# Mutating a nanobody against the hydrolase BaeB

The target is BaeB, a probable zinc-dependent hydrolase of polyketide biosynthesis: MRIRANNPSPMTLTGTNTYVLTSRDDTAAVIVDPGPELAEHRERFLAEVGDRRLAGIVLTHQHADHSEMLGSVADWAPEVPVYAVLDRFARHTPPVADGDRIVFGDDPLDVIEVVATPGHTGDSISLLHDGVLYSGDTILGEGTTIVTHPEGSLGDYLVSLDRLRELYDSGAYARIEPAHGPTIDSPAEVIDHYRDHRRERIAQVRAALEQGATTAAEVCDIVYHDVDPRVRGAAEQIVRAQLSYLGALSPDDA

The starting binder is a 122-residue nanobody: EVQLVESGGRLVRTGGSLRLSCAASGFPFGFWIMGWFRQAPGKEREVVAAIGYDGSSSWHADSVKGRFTISRDNAKNTVYLQMNSLKPEDTAVYYCAAIEGLNPLGPIIDYWGQGTQVTVSS

The site on BaeB includes three loop stretches, P8 to T14, G141 to I146 and Y224 to V231, along with helical residues such as H193, H197, R201 and A234. The nanobody has three variable loops, CDR1 to CDR3, on a conserved framework, and is numbered sequentially rather than by an antibody scheme. All structures and binding effects here are computed, not measured, and may be mistaken. Each design is compared with its parent, the best design so far.

1. I33F changes the binder's CDR1. The starting binder has no reliable pose on the target, so the partners of I33 are unknown. Carrying I33F, the binder is predicted to interact more weakly than the parent, and I33 stays. The mutant cannot be placed either, though a bulky ring may be harder to accommodate than isoleucine.

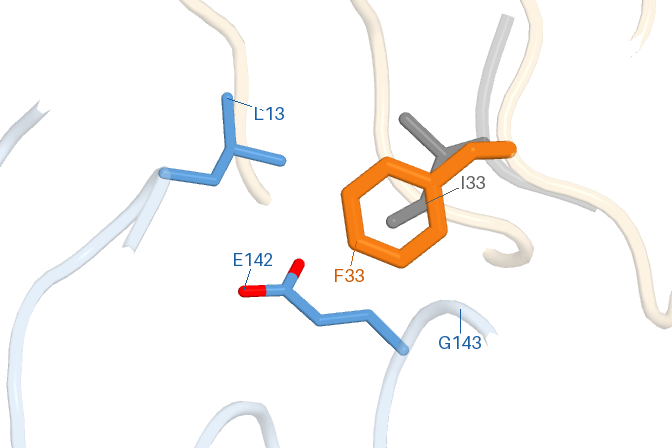
I33F near target L13, E142 and G143, with the old side chain gray, the new one orange and target residues blue. Only one of the repeated predictions is pictured each time, with dashes for its possible hydrogen bonds; some don't hold up in repeat predictions, and the text doesn't count them.

2. L102T replaces a CDR3 leucine whose contacts are undefined. What happens to predicted binding is that it goes down, so L102 is kept. The pose remains uncertain, but the shorter, more polar threonine may give up useful hydrophobic surface.

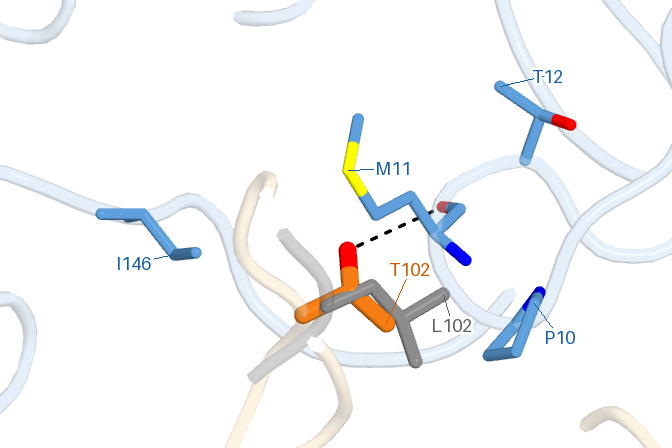
L102T with target P10, M11, T12 and I146.

3. E100N swaps a CDR3 glutamate, with no assignable partners, for a shorter, neutral amide. If we introduce it, we expect looser binding, and the parent stands. No dependable contacts emerge, so the loss of charge or reach is only a possible cause.

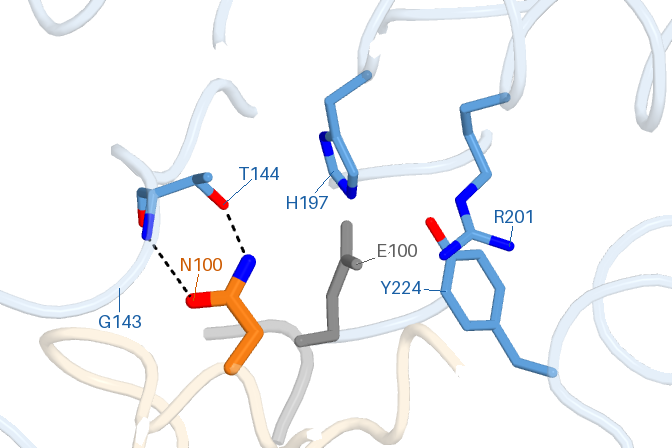
E100N with target T144, H197, R201 and Y224.

4. G106I adds a branched side chain at a CDR3 glycine whose place on the target is unsettled. With it in place, the modelled binder plausibly binds worse, and G106 remains. The complex is still ill defined; the loop may need a backbone shape that glycine adopts more easily.

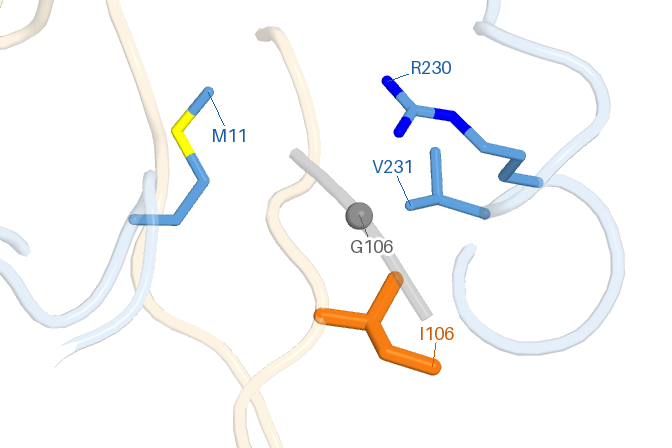
G106I with target M11, R230 and V231.

5. L105F puts an aromatic ring in place of another CDR3 leucine of unknown contacts. In its presence, computed binding appears diminished, and the mutation is dropped. Both residues are hydrophobic, so shape may matter, but there is no trustworthy pose to check.

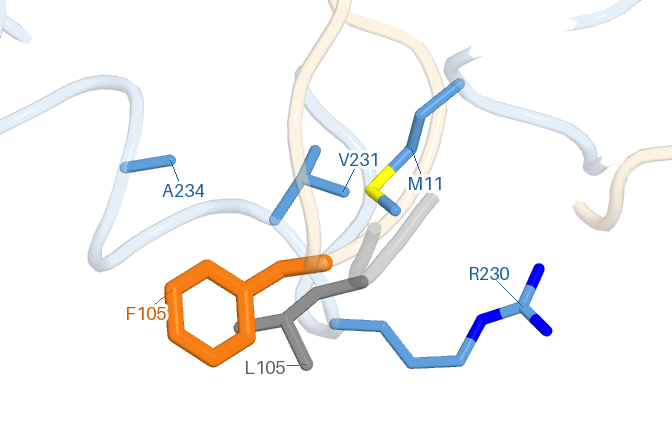
L105F with target M11, R230, V231 and A234.

6. P107L replaces a CDR3 proline whose partners are unresolved. If you make this mutation, predicted binding goes down, so P107 stays. The leucine's contacts are equally unclear. Proline restricts the backbone, and removing it could leave the loop too flexible.

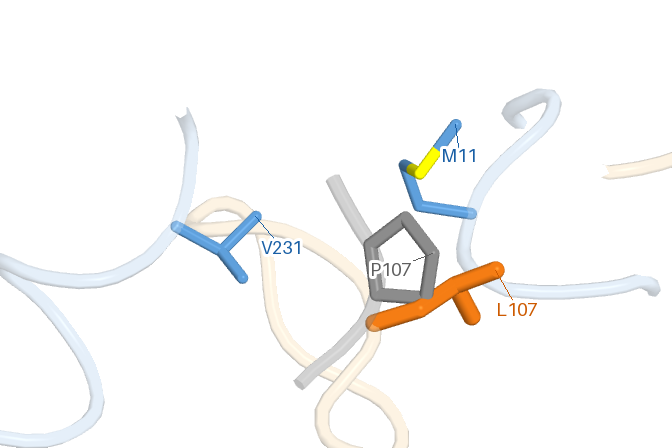
P107L with target M11 and V231.

7. I33N returns to the CDR1 isoleucine, still without known contacts, and makes it polar. Carrying I33N, the binder forms a weaker modelled interaction than the parent, which is retained. Again no pose is reliable. Since phenylalanine also fares worse, the position may prefer a moderately sized aliphatic side chain.

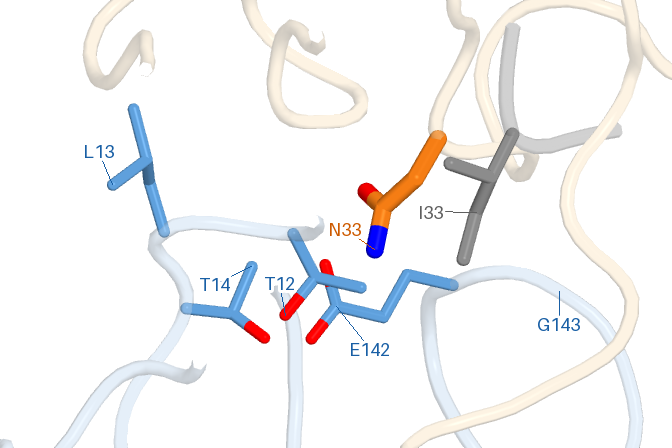
I33N with target L13, T14, E142 and G143.

8. F31N trades a CDR1 phenylalanine, its neighbours on the target undetermined, for a small amide. Predicted binding goes down, and F31 is kept. Lost aromatic surface is a reasonable guess, although the mutant's placement is too uncertain to confirm it.

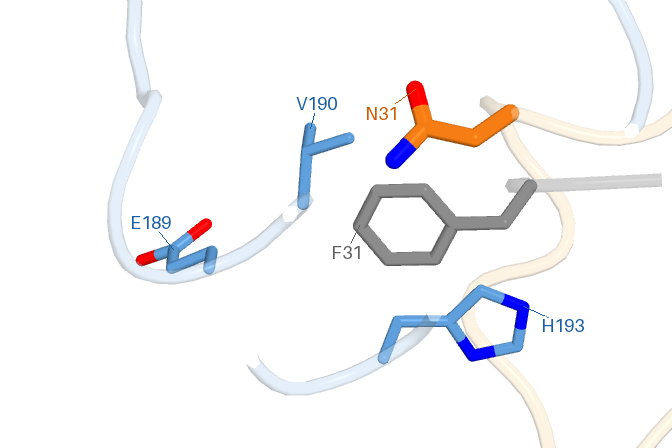
F31N with target E189, V190 and H193.

9. I99D puts a negative charge at a CDR3 isoleucine with no established contacts. If we introduce it, what we see in the prediction is looser binding, so I99 remains. No firm pose explains this; aspartate might disturb hydrophobic packing that supports the loop.

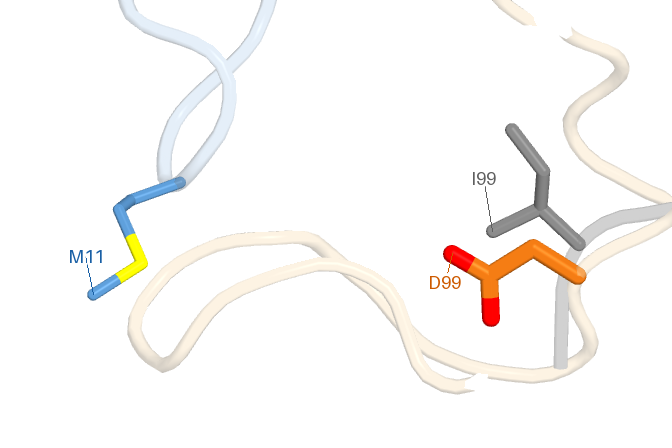
I99D with target M11.

10. Y53N exchanges a CDR2 tyrosine, its partners likewise unknown, for a small amide. With Y53N in place, the binder is predicted to bind far better, and this design becomes the parent. It has a well-defined pose, in which N53 rests against target E142 and hydrogen-bonds to the backbone of target G143. Tyrosine is probably too large to sit so close to this loop, whereas asparagine fits and can pair with the backbone that glycine leaves accessible.

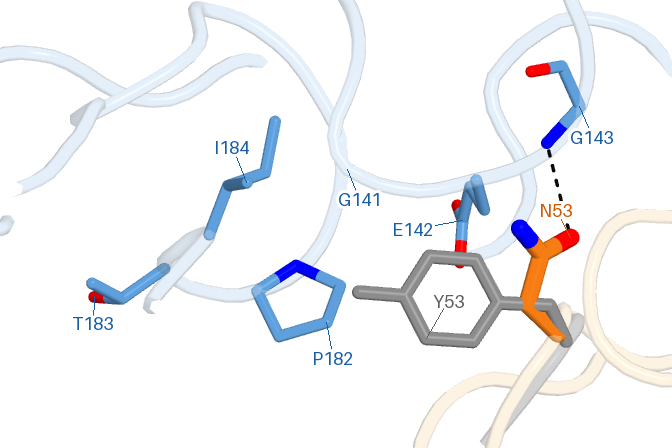
Y53N with target G141, E142, G143 and P182.

11. I33K gives CDR1 a positive charge where, in the new parent, isoleucine lies against target E142 and G143. In its presence, predicted binding appears greatly diminished, and I33 stays. The lysine hydrogen-bonds to the backbone of target M11 and touches L13 and E142, but leaves G143 and forms no salt bridge with E142. Elsewhere, binder W32 gains contact with target H193, while binder E44 loses its salt bridge to target R230. Together with I33F and I33N, this suggests that a compact aliphatic side chain fits best, despite the nearby acid.

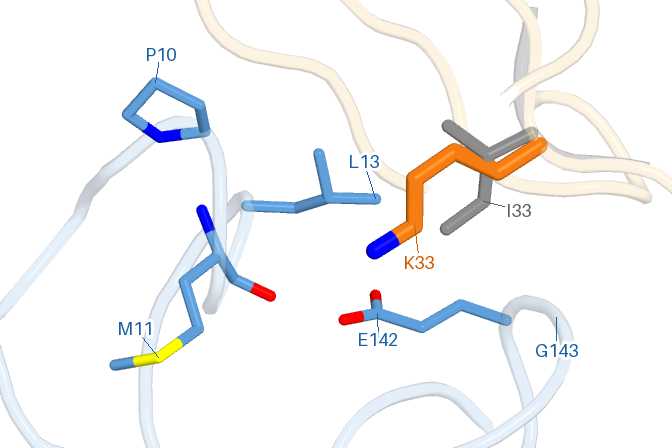
I33K with target M11, L13, E142 and G143.

12. W32Y changes the CDR1 aromatic that leans on target H197. If you make this mutation, predicted binding stays roughly put, and the parent keeps W32. The tyrosine meets target H193 instead, and binder E100 trades its hydrogen bond to H197 for simple packing. Binder E44 loses its salt bridge to target R230, and binder W59 its contact with target S9. Either ring seems able to find a histidine on this helix, which may explain the tolerance.

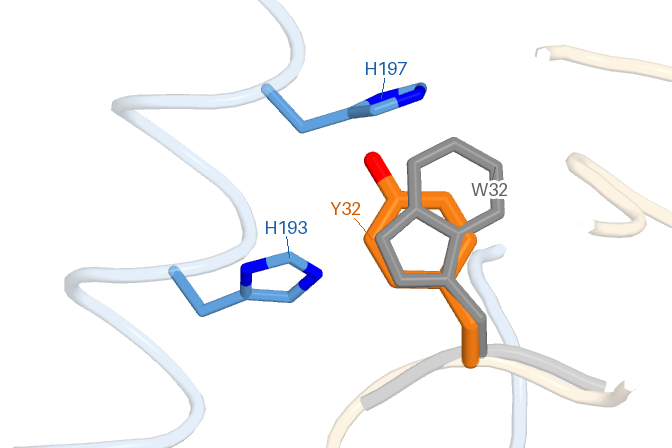
W32Y with target H193 and H197.

13. N103H enlarges a CDR3 residue that only grazes target M11, I146, V231 and A234. Carrying N103H, the binder forms a stronger predicted interaction than the parent, and the mutation is carried forward alongside Y53N. The histidine settles against target A234, and binder L102 gains contact with target P10. The ring probably fills this mostly nonpolar patch better than the small amide does.

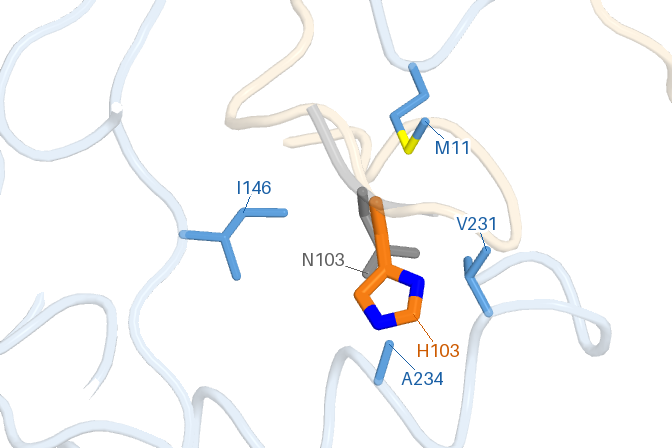
N103H with target M11, I146, V231 and A234.

14. I109V trims a methyl group from a CDR3 residue that just brushes target Y224. What happens to computed binding is that it goes up, making this design the parent. Valine's contact with Y224 is equally faint, so it does not explain the gain. Elsewhere, binder framework residue R45 gains a hydrogen bond to the backbone of target D226 and a salt bridge with target D228. Target R230 now bonds to the backbone of binder L105 instead of that of R45. The benefit may be indirect, through a small shift in how the binder sits.

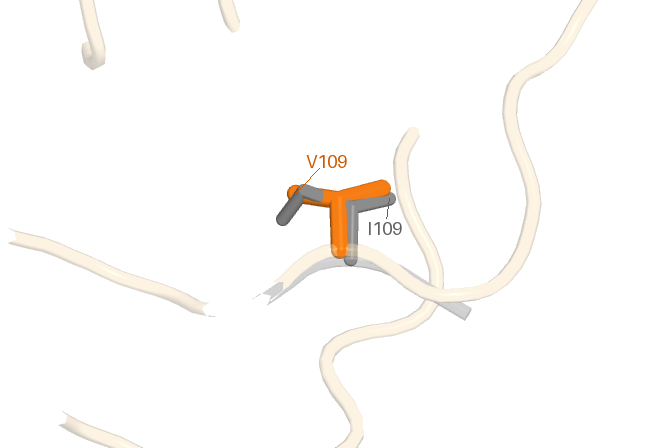
I109V, with no target residue close enough to be drawn.

15. S57T adds a methyl group to a CDR2 serine that touches target L13 and hydrogen-bonds to target E142. If we introduce it, we expect about steady binding, so S57 is kept. Threonine preserves both interactions and also reaches target T14. The shared hydroxyl may be what counts, with the extra contact adding little.

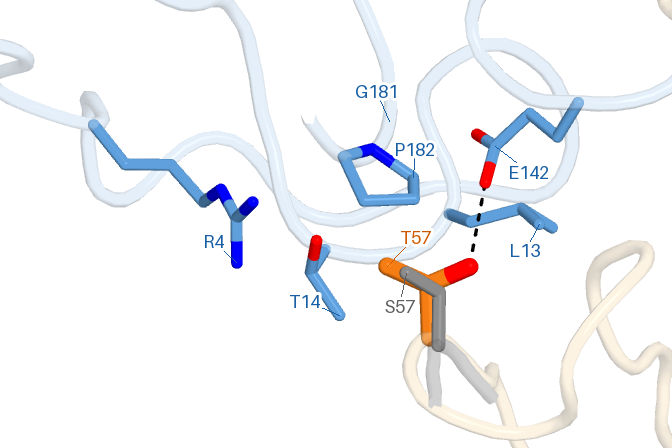
S57T with target L13, T14 and E142.

The best design overall carries Y53N, N103H and I109V, has a confidently modelled interface, and is predicted to bind far better than the start: EVQLVESGGRLVRTGGSLRLSCAASGFPFGFWIMGWFRQAPGKEREVVAAIGNDGSSSWHADSVKGRFTISRDNAKNTVYLQMNSLKPEDTAVYYCAAIEGLHPLGPIVDYWGQGTQVTVSS

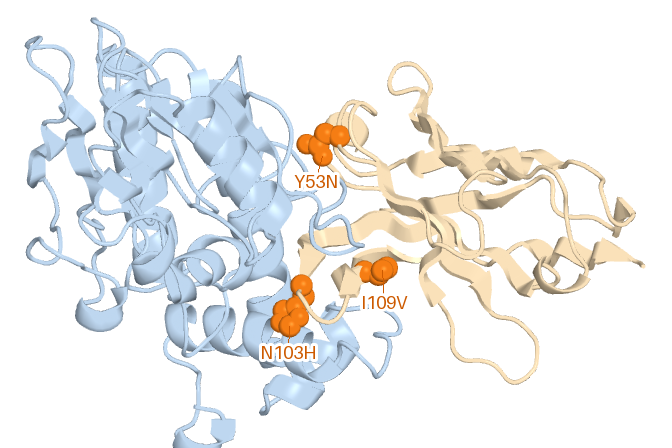
The final complex, with the target pale blue, the binder pale orange and the side chains changed by Y53N, N103H and I109V as orange spheres.

The predictions favor a close fit against target E142 and G143, with a small amide at binder position 53, isoleucine at 33, and serine or threonine at 57. Along the target helix from E189 to H197, they favor aromatics at binder positions 31 and 32. Binder W59, L102, P104 and P107 supply nonpolar surface for the target loop from P8 to L13. The ring of binder H103 covers target I146 and A234, binder I108 covers target Y224, V231 and I238, and valine is preferred to isoleucine at binder position 109.

Charges in the model have specific partners: binder E100 and D110 pair with target R201, and binder R45 with target D226 and D228, while binder W112 hydrogen-bonds to the backbone of that same loop. On the binder, the predictions argue most strongly against tyrosine at 53 and lysine at 33. On the less certain evidence of designs without a reliable pose, they also discourage phenylalanine at 33 or 105, polar replacements at 31, 33, 99 or 102, asparagine at 100, and bulky aliphatic residues in place of G106 or P107.